# Mutational analysis of a minibinder against a Dna2/Cas4 domain-containing protein

The target is a Dna2/Cas4 domain-containing protein from Nitrososphaerota, and the sequence used may represent a single domain. Its binding site spans helices, a strand and neighbouring loops, mixing nonpolar side chains with polar and charged ones.

Target sequence: MLGTRNFHKLIEDELIRISKNLELHYDSNNIHVLEIARCSRLSYFERMDPLTDEFSNAVSSIFKNSLRKMLNGITREYKIEDLSIFATVDLIIDNDLIINFVPVSEIPKGPHPNDLLYTNACMFIFEKESGFVVYFSPEGKFTEFNVIKSKRMFEQVVRRARILHLLLKEKKTPVVEPSELCFSCKYFQRCFGQQKESEHLLDNIFGIGNKN

The starting minibinder has 93 residues: EEISEEEFIEERLEDADEYLEKFLSYLEEQGVDLDAEESIENREIGVFRSSNSDDKTAYVVYFYSDDLYDLQLFLFLDEDGILQELFFFLDPV

Co-folded model of the target and the binder:
Amino acid sequence: MLGTRNFHKLIEDELIRISKNLELHYDSNNIHVLEIARCSRLSYFERMDPLTDEFSNAVSSIFKNSLRKMLNGITREYKIEDLSIFATVDLIIDNDLIINFVPVSEIPKGPHPNDLLYTNACMFIFEKESGFVVYFSPEGKFTEFNVIKSKRMFEQVVRRARILHLLLKEKKTPVVEPSELCFSCKYFQRCFGQQKESEHLLDNIFGIGNKN
Amino acid sequence: EEISEEEFIEERLEDADEYLEKFLSYLEEQGVDLDAEESIENREIGVFRSSNSDDKTAYVVYFYSDDLYDLQLFLFLDEDGILQELFFFLDPV
């Protein structure tokens, strides 16, 4: 009787484990802009009660962190009382141009809001006036979008950081922030309990299924 | 037929404001009453074109704040003014 280990699963589990070792571990007084520029419930759950990542997420995380290290990415602190907000920039060219890279399966026609908010916060924390988000695909295609520095977006970053800070300290789950991204979020069941809620919300607001 | 960038911006702002009013009506049904005129006064627009396509897109960002809530709403519109993506933060004060 030949006993055979499931080598596919073994390799998958090992890469997921490795991707977790690349994660930055902050206490409740230290919040990264990545956590602010996304759904607050996602950020809360990743800290307080994380689910296991899917393999595709692990691969993306390994790639992103490896790229950042090869580019000598820089992290800077922005402190407000007892809260520290950390921003990481993938590349700074000529000490004035910030570039953040986003790996994607398909090149978007415009920058995503999360990436605009993220890069805008980096521009303020690093005190730079020029910034780009660069989307790139496995096929070697890429496009760049200039980020317009917006004081109002940065004020929102600071406010969101303060709210998340308070909720983490009090161990209170943030309110639901519905979006198209909820369809692929690993916490969908915790937020909605039923698969139709995200789809229903967009239908109710804009009639995505109701363009008719 | 091509329109000027200024004309494109004006059309996309009109489209976005219409979506905003629908969005605010939805929030009102949920018990959150925000002023459309203040949101419109504080909006920002960006026009984008991918290097891989001639199609233009627009995003409009609305900022609203009162004693109860802060809103940041992103609306992505395609070249024909059709809403492609919605993203928002509604944070209690």

All structures and binding effects described here are predicted by computation, not measured. Each candidate is made from, and compared with, the working design, meaning the best design so far. Mutations are always in the binder, and target residues are identified as such.

## 1. p.Glu44Ala/p.Ile82Thr

Glu44, in the binder's first strand, hydrogen-bonds to target Ser150, while loop residue Ile82 has no lasting target contact. The p.Glu44Ala/p.Ile82Thr variant is predicted to engage the target less strongly than the starting design does. No reliable bound arrangement emerges. Alanine cannot make the side-chain hydrogen bond, a plausible cost, but either mutation could be responsible.

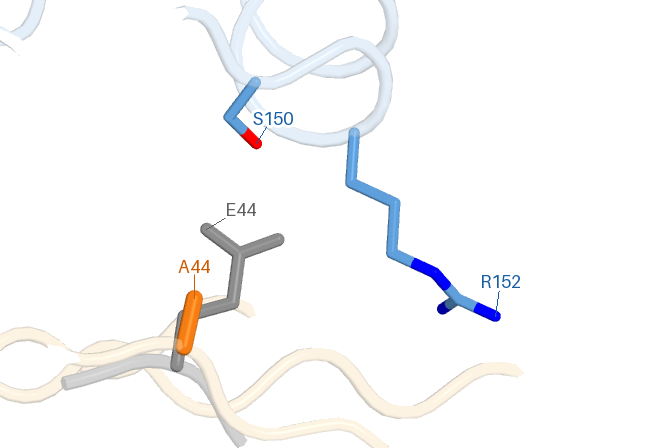
The p.Glu44Ala site with target Ser150 and Arg152, showing the old side chain in gray, the new one in orange and target residues in blue. In every panel, a dashed line is a polar contact in that particular model; the text goes by what most predictions agree on, which may be fewer bonds.

## 2. p.Gly46Glu

Gly46 lies in the first strand and has no consistent partner on the target. The p.Gly46Glu mutation makes predicted binding weaker. The binder's placement becomes uncertain, perhaps because a charged side chain is hard to accommodate where glycine needs almost no room.

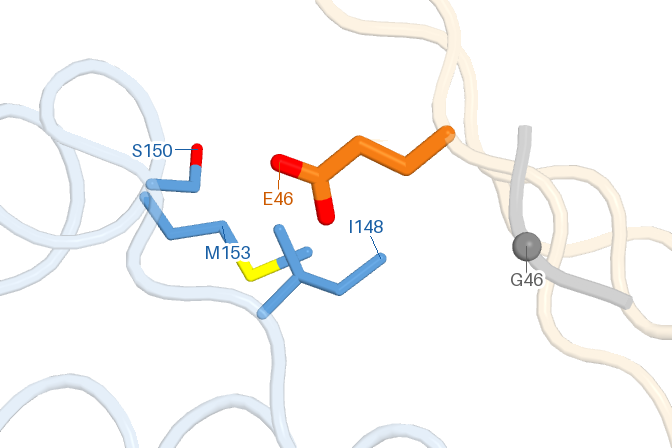
The p.Gly46Glu variant laid onto the earlier design's pose, with target Ile148, Ser150 and Met153.

## 3. p.Leu83Ile

Loop residue Leu83 rests against target Phe206. Once p.Leu83Ile is introduced, the modelled interaction weakens greatly, and no dependable complex is found. Isoleucine is the same size as leucine but branches nearer the backbone, which may disturb the loop's shape.

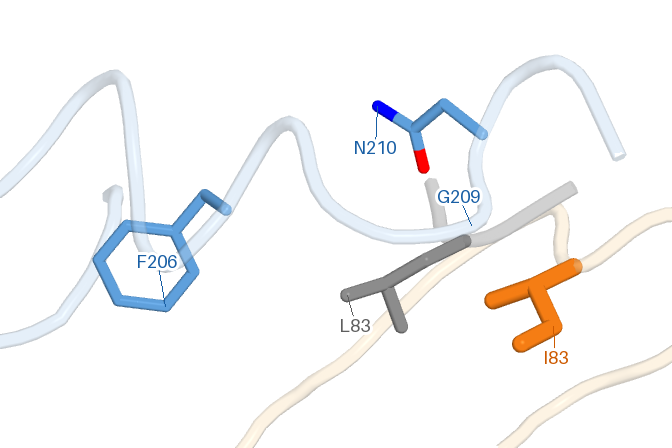
The p.Leu83Ile site with target Phe206, Gly209 and Asn210.

## 4. p.Phe88Ile

Phe88, in the fourth strand, lies against target Pro178. The predicted consequence of p.Phe88Ile is weakened binding. The new contacts cannot be assigned with confidence. Aromatic rings stack well on proline, and a branched aliphatic group may be a poor substitute for that flat face.

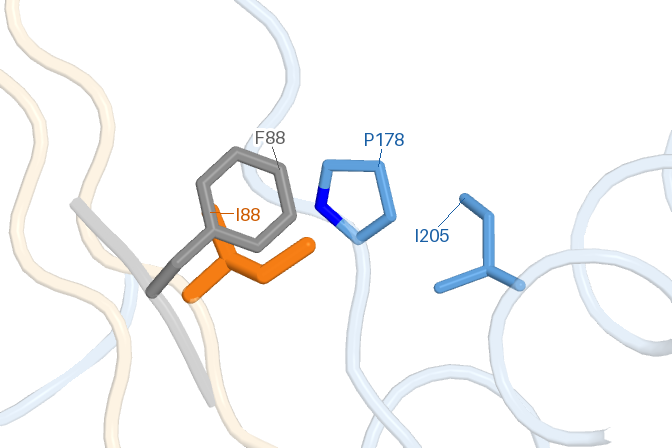
The p.Phe88Ile site with target Pro178 and Ile205.

## 5. p.Asp91Glu

Asp91, in the fourth strand, forms a salt bridge with target Arg160 and a hydrogen bond with target Gln156. It also touches the target's Ile163 and sits near its like-charged Glu177. The p.Asp91Glu variant is expected to bind less strongly than the working design. Its position on the target is unresolved. Since the charge is conserved, the extra methylene group probably spoils the fit.

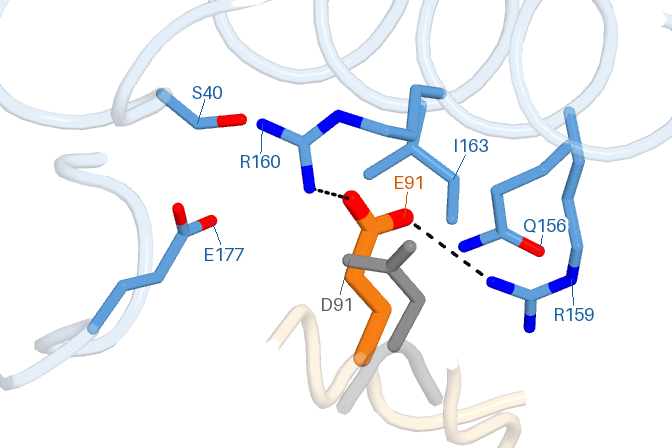
The p.Asp91Glu site with target Ser40, Gln156, Arg159, Arg160, Ile163 and Glu177.

## 6. p.Phe63Tyr

Phe63, in the second strand, leans on target Arg152 and Met153. The p.Phe63Tyr mutation makes little difference to predicted binding and is not retained. Tyrosine keeps these partners, suggesting that the shared ring does the work. Elsewhere, binder Tyr26 loses contact with target Leu201.

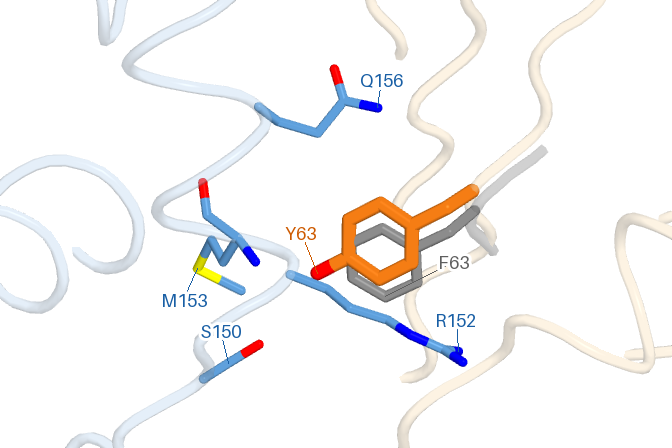
The p.Phe63Tyr site with target Ser150, Arg152, Met153 and Gln156.

## 7. p.Ser50Phe/p.Ser51Lys

Loop residue Ser50 grazes target Pro108, Lys109, Thr143 and Phe145, while Ser51 hydrogen-bonds to target Thr143 through backbone and side chain. Once p.Ser50Phe/p.Ser51Lys is introduced, the computed interaction weakens sharply, leaving no trustworthy arrangement. Larger residues may prevent the loop from approaching the target strand, although their separate effects are unknown.

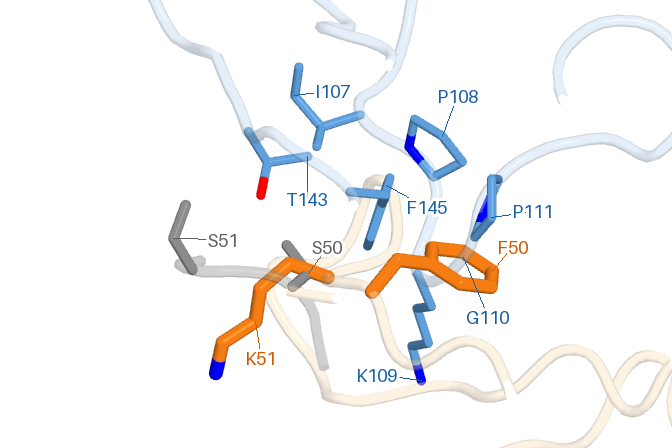
The p.Ser50Phe/p.Ser51Lys variant laid onto the earlier design's pose, with target Ile107 to Pro111, Thr143 and Phe145.

## 8. p.Thr57Tyr/p.Phe87Ser

Thr57, in the second strand, brushes target Lys109 and Gly110. Phe87, in the fourth, covers target Pro113, Asn114, Ser179 and Leu181. The predicted result of p.Thr57Tyr/p.Phe87Ser is weakened binding, so the starting sequence remains the working design. Tyr57 reaches target Gly110, Pro111 and Phe145, but Ser87 keeps only target Pro113. Packing lost at position 87 may outweigh that gained at 57, though neither mutation is tested alone.

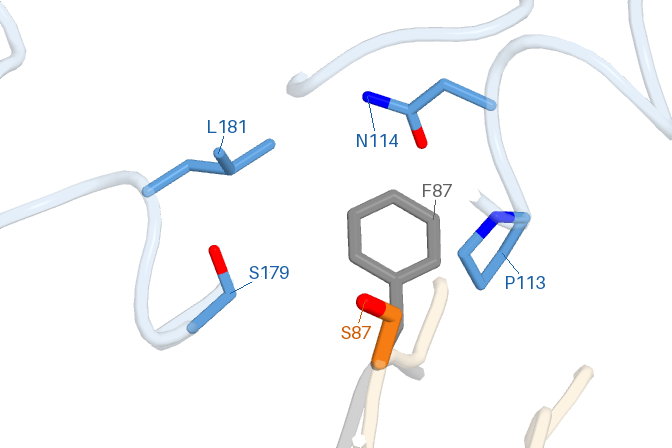
The p.Phe87Ser site with target Pro113, Asn114, Ser179 and Leu181.

## 9. p.Asp70Asn/p.Phe87Met

Asp70, in the third strand, makes a salt bridge with target Arg159, and Phe87 contacts target Pro113, Asn114, Ser179 and Leu181. The p.Asp70Asn/p.Phe87Met variant is predicted to engage the target more strongly and becomes the working design.

Asn70 lies against target Arg159 and hydrogen-bonds to it, while Met87 retains target Pro113 and Asn114. Binder Phe63 gains target Gln156, and binder Phe23 loses target Ile205. A neutral amide may cost less to remove from water than a carboxylate, but this pair alone cannot apportion the credit.

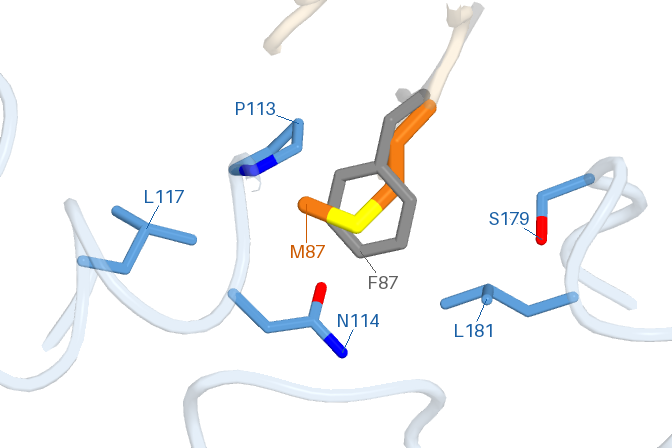
The p.Phe87Met site with target Pro113, Asn114, Leu117, Ser179 and Leu181.

## 10. p.Asn70Pro/p.Val93Thr

Asn70 hydrogen-bonds to target Arg159, which the terminal Val93 only skims. The p.Asn70Pro/p.Val93Thr pair makes modelled binding weaker. Pro70 touches that arginine without the hydrogen bond, Thr93 makes only glancing contacts, and binder Asp91 loses its salt bridge to target Arg160. Proline may distort the strand. New contacts from binder Leu90 and Pro92 apparently do not compensate, and a contribution from Thr93 to the loss cannot be excluded.

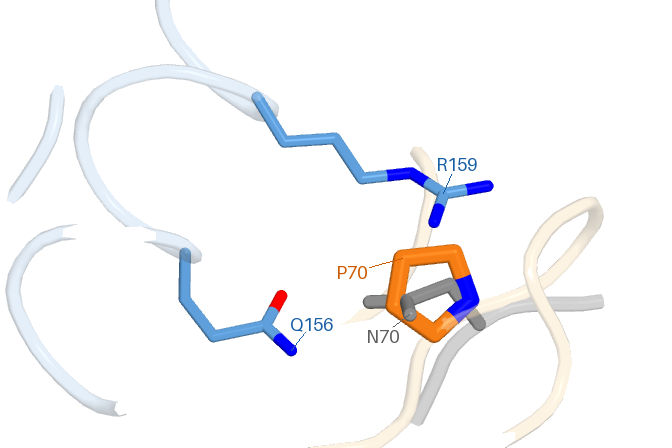
The p.Asn70Pro site with target Gln156 and Arg159.

## 11. p.Phe88Tyr

Phe88 still sits against target Pro178. Once p.Phe88Tyr is introduced, the predicted interaction persists essentially unaltered, and the working design keeps phenylalanine. Tyr88 contacts target Glu177 and Pro178, and the backbone of binder Leu90 gains a hydrogen bond to that glutamate. Together with the isoleucine result, this suggests that the aromatic ring is the useful feature.

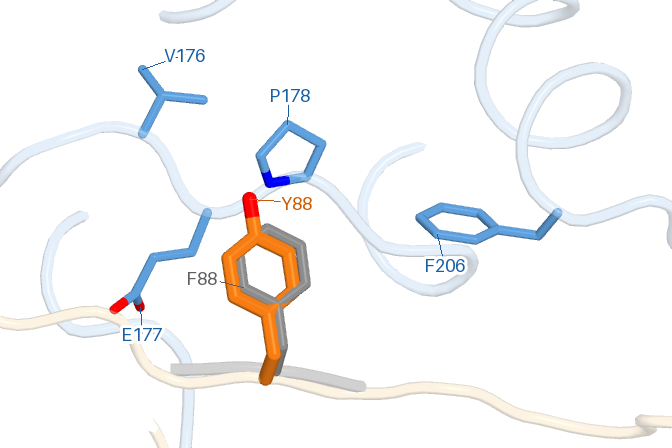
The p.Phe88Tyr site with target Val176, Glu177, Pro178 and Phe206.

## 12. p.Leu83Ile

In the current working design, Leu83 makes only marginal contact with target Gly209. The computed consequence of p.Leu83Ile is greatly weakened binding, as in candidate 3. Ile83 has the same faint contact, and binder Ser51 even gains a hydrogen bond to target Glu144. The contacts do not explain the loss, which may arise within the binder's own fold.

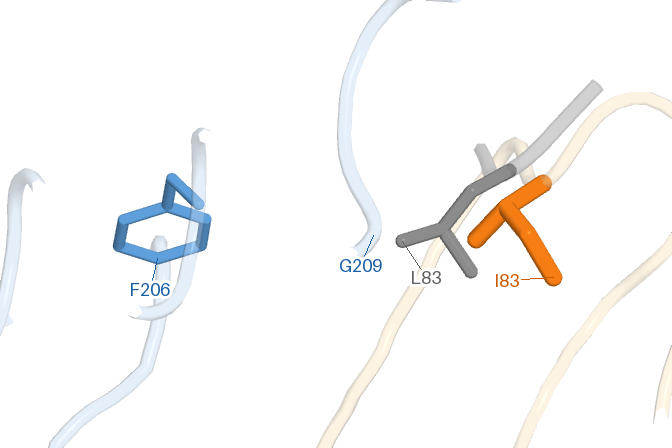
The p.Leu83Ile site with target Phe206 and Gly209.

## 13. p.Asn42Ser/p.Asn52Phe

Both asparagines lie in loops. Asn42 packs against target Arg152 and hydrogen-bonds to it through backbone and side chain, whereas Asn52 lightly touches target Ile107, Phe142 and Thr143. The p.Asn42Ser/p.Asn52Phe variant is predicted to bind less strongly than the working design.

Ser42 scarcely reaches the arginine, and binder Phe63 loses target Gln156. These losses may outweigh the gains, which include Phe52 settling on target Ile107 and Thr143 and a salt bridge from binder Glu41 to target Arg152.

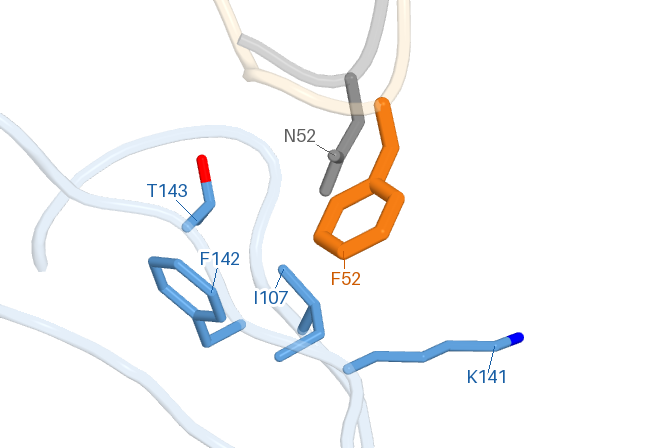
The p.Asn52Phe site with target Ile107, Lys141, Phe142 and Thr143.

## 14. p.Gln72Arg/p.Phe88Ile

Gln72, in the third strand, adjoins target Gln156, and Phe88 meets target Pro178. The p.Gln72Arg/p.Phe88Ile pair makes predicted binding much weaker, with no convincing complex. The isoleucine is unfavorable by itself in candidate 4, and Arg72 may add repulsion near target Arg159. The backgrounds differ, however, so the arginine's share is uncertain.

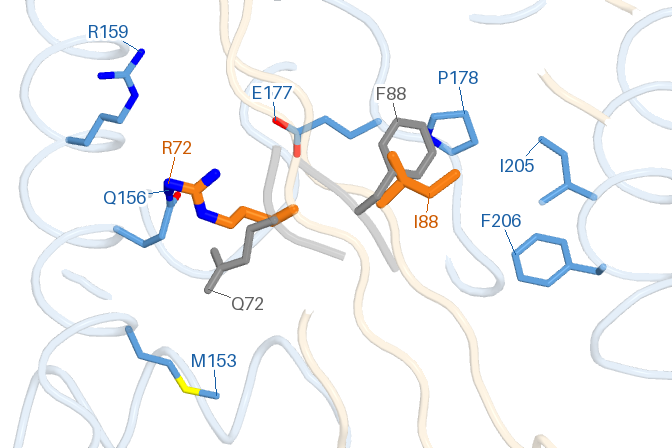
The p.Gln72Arg/p.Phe88Ile sites with target Met153, Gln156, Arg159, Glu177, Pro178, Ile205 and Phe206.

## 15. p.Asp91Tyr

Asp91 pairs with the target's Arg160, touches its Ile163 and lies near its Glu177. Once p.Asp91Tyr is introduced, the modelled interaction weakens severely. Tyr91 hydrogen-bonds to target Gln156 and spreads over target Arg159, Arg160 and Ile163, but the salt bridge is gone, and binder Glu85 loses target Pro113. Given the earlier glutamate result, this position appears to need both negative charge and short reach.

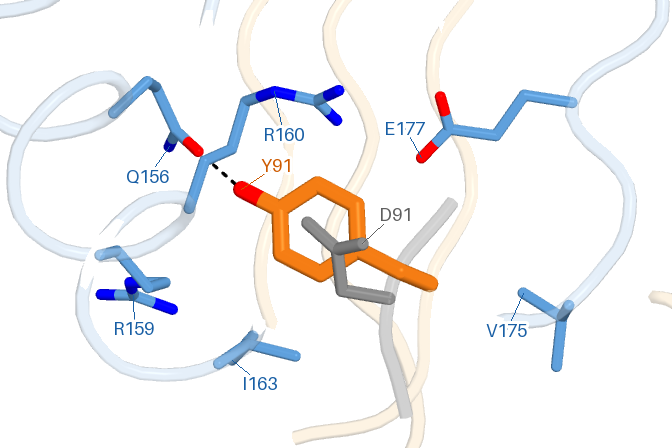
The p.Asp91Tyr site with target Gln156, Arg159, Arg160, Ile163, Val175 and Glu177.

## 16. p.Asn70Asp

This mutation returns Asn70, which hydrogen-bonds to target Arg159, to the starting residue while leaving Met87 in place. The expected consequence of p.Asn70Asp is weakened binding. The salt bridge returns and binder Ser50 gains target Phe145, yet asparagine is preferred and stays. The reversion isolates position 70 and suggests that this ion pair does not repay the cost of stripping water from a charge.

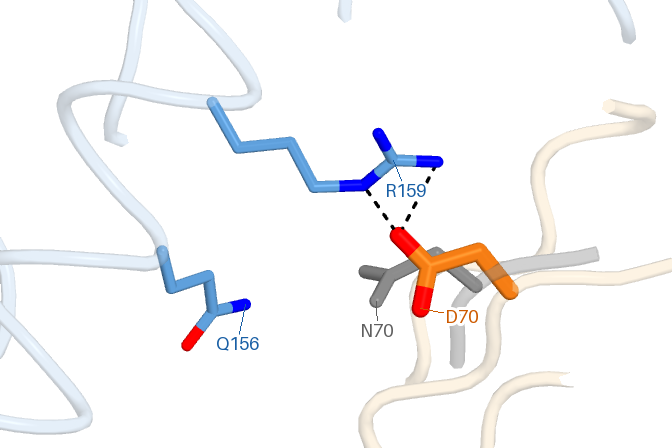
The p.Asn70Asp site with target Gln156 and Arg159.

## 17. p.Phe76Met

Phe76, in the third strand, has no persistent contact with the target. The p.Phe76Met variant is predicted to engage the target more strongly and becomes the working design. Met76 reaches target Gly110, while binder Ser50 and the backbone of binder Ser51 gain hydrogen bonds to target Thr143. The flexible methionine may fit the target loop better than a rigid ring, allowing the serine loop to settle.

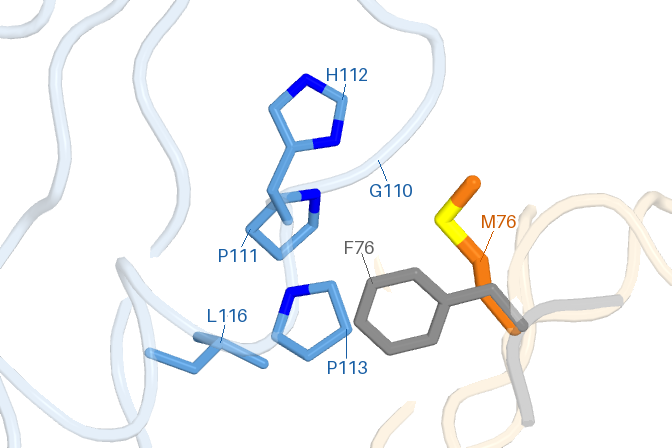
The p.Phe76Met site with target Gly110, Pro111, His112, Pro113 and Leu116.

## 18. p.Tyr59Thr

Tyr59, in the second strand, presses against target Pro113 and Leu116. The p.Tyr59Thr mutation makes predicted binding stronger and is carried forward. Thr59 keeps only the leucine contact, so contacts alone do not explain the gain. Threonine's smaller size may relieve crowding, and its preference for strands may steady the sheet.

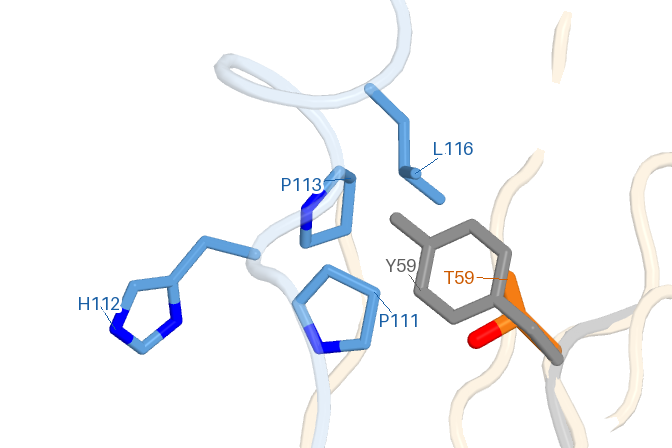
The p.Tyr59Thr site with target Pro111, His112, Pro113 and Leu116.

## The resulting design

The best design overall is candidate 18, which carries p.Tyr59Thr/p.Asp70Asn/p.Phe76Met/p.Phe87Met. Its predicted binding is far better than that of the starting design, and its interface is modelled with confidence.

Final sequence: EEISEEEFIEERLEDADEYLEKFLSYLEEQGVDLDAEESIENREIGVFRSSNSDDKTATVVYFYSDDLYNLQLFLMLDEDGILQELMFFLDPV

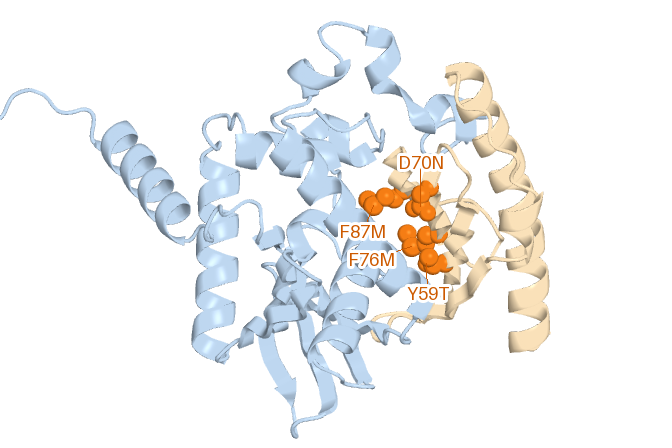
The whole final complex, with the target pale blue, the binder pale orange and side chains that differ from the start as orange spheres.

## What this target wants from a binder

The predictions favor a sheet that presents moderately sized, uncharged side chains to the target surface from Gly110 to Leu116. Threonine at binder position 59 and methionine at 76 each outperform an aromatic residue. Methionine also serves at 87, although its own contribution is not isolated. Binder Phe48, Phe74 and Phe89 provide surrounding packing but are untested.

Along the target helix bearing Arg152, Arg159 and Arg160, the preferred charge depends on position. The predictions favor neutral asparagine at binder position 70 but a short carboxylate, aspartate, at 91. Phenylalanine and tyrosine serve about equally at 63, and also at 88, opposite target Pro178. Small hydrogen-bonding residues at binder positions 50 and 51 appear to suit target Thr143, and Asn42, Glu44 and Gln72 seem worth keeping, though this evidence comes from paired mutations.

The predictions disfavor glutamate at binder position 46, isoleucine at 88, glutamate or tyrosine at 91, and especially isoleucine in place of Leu83. Against this target, neither a conservative substitution nor an added contact guarantees that predicted binding is preserved.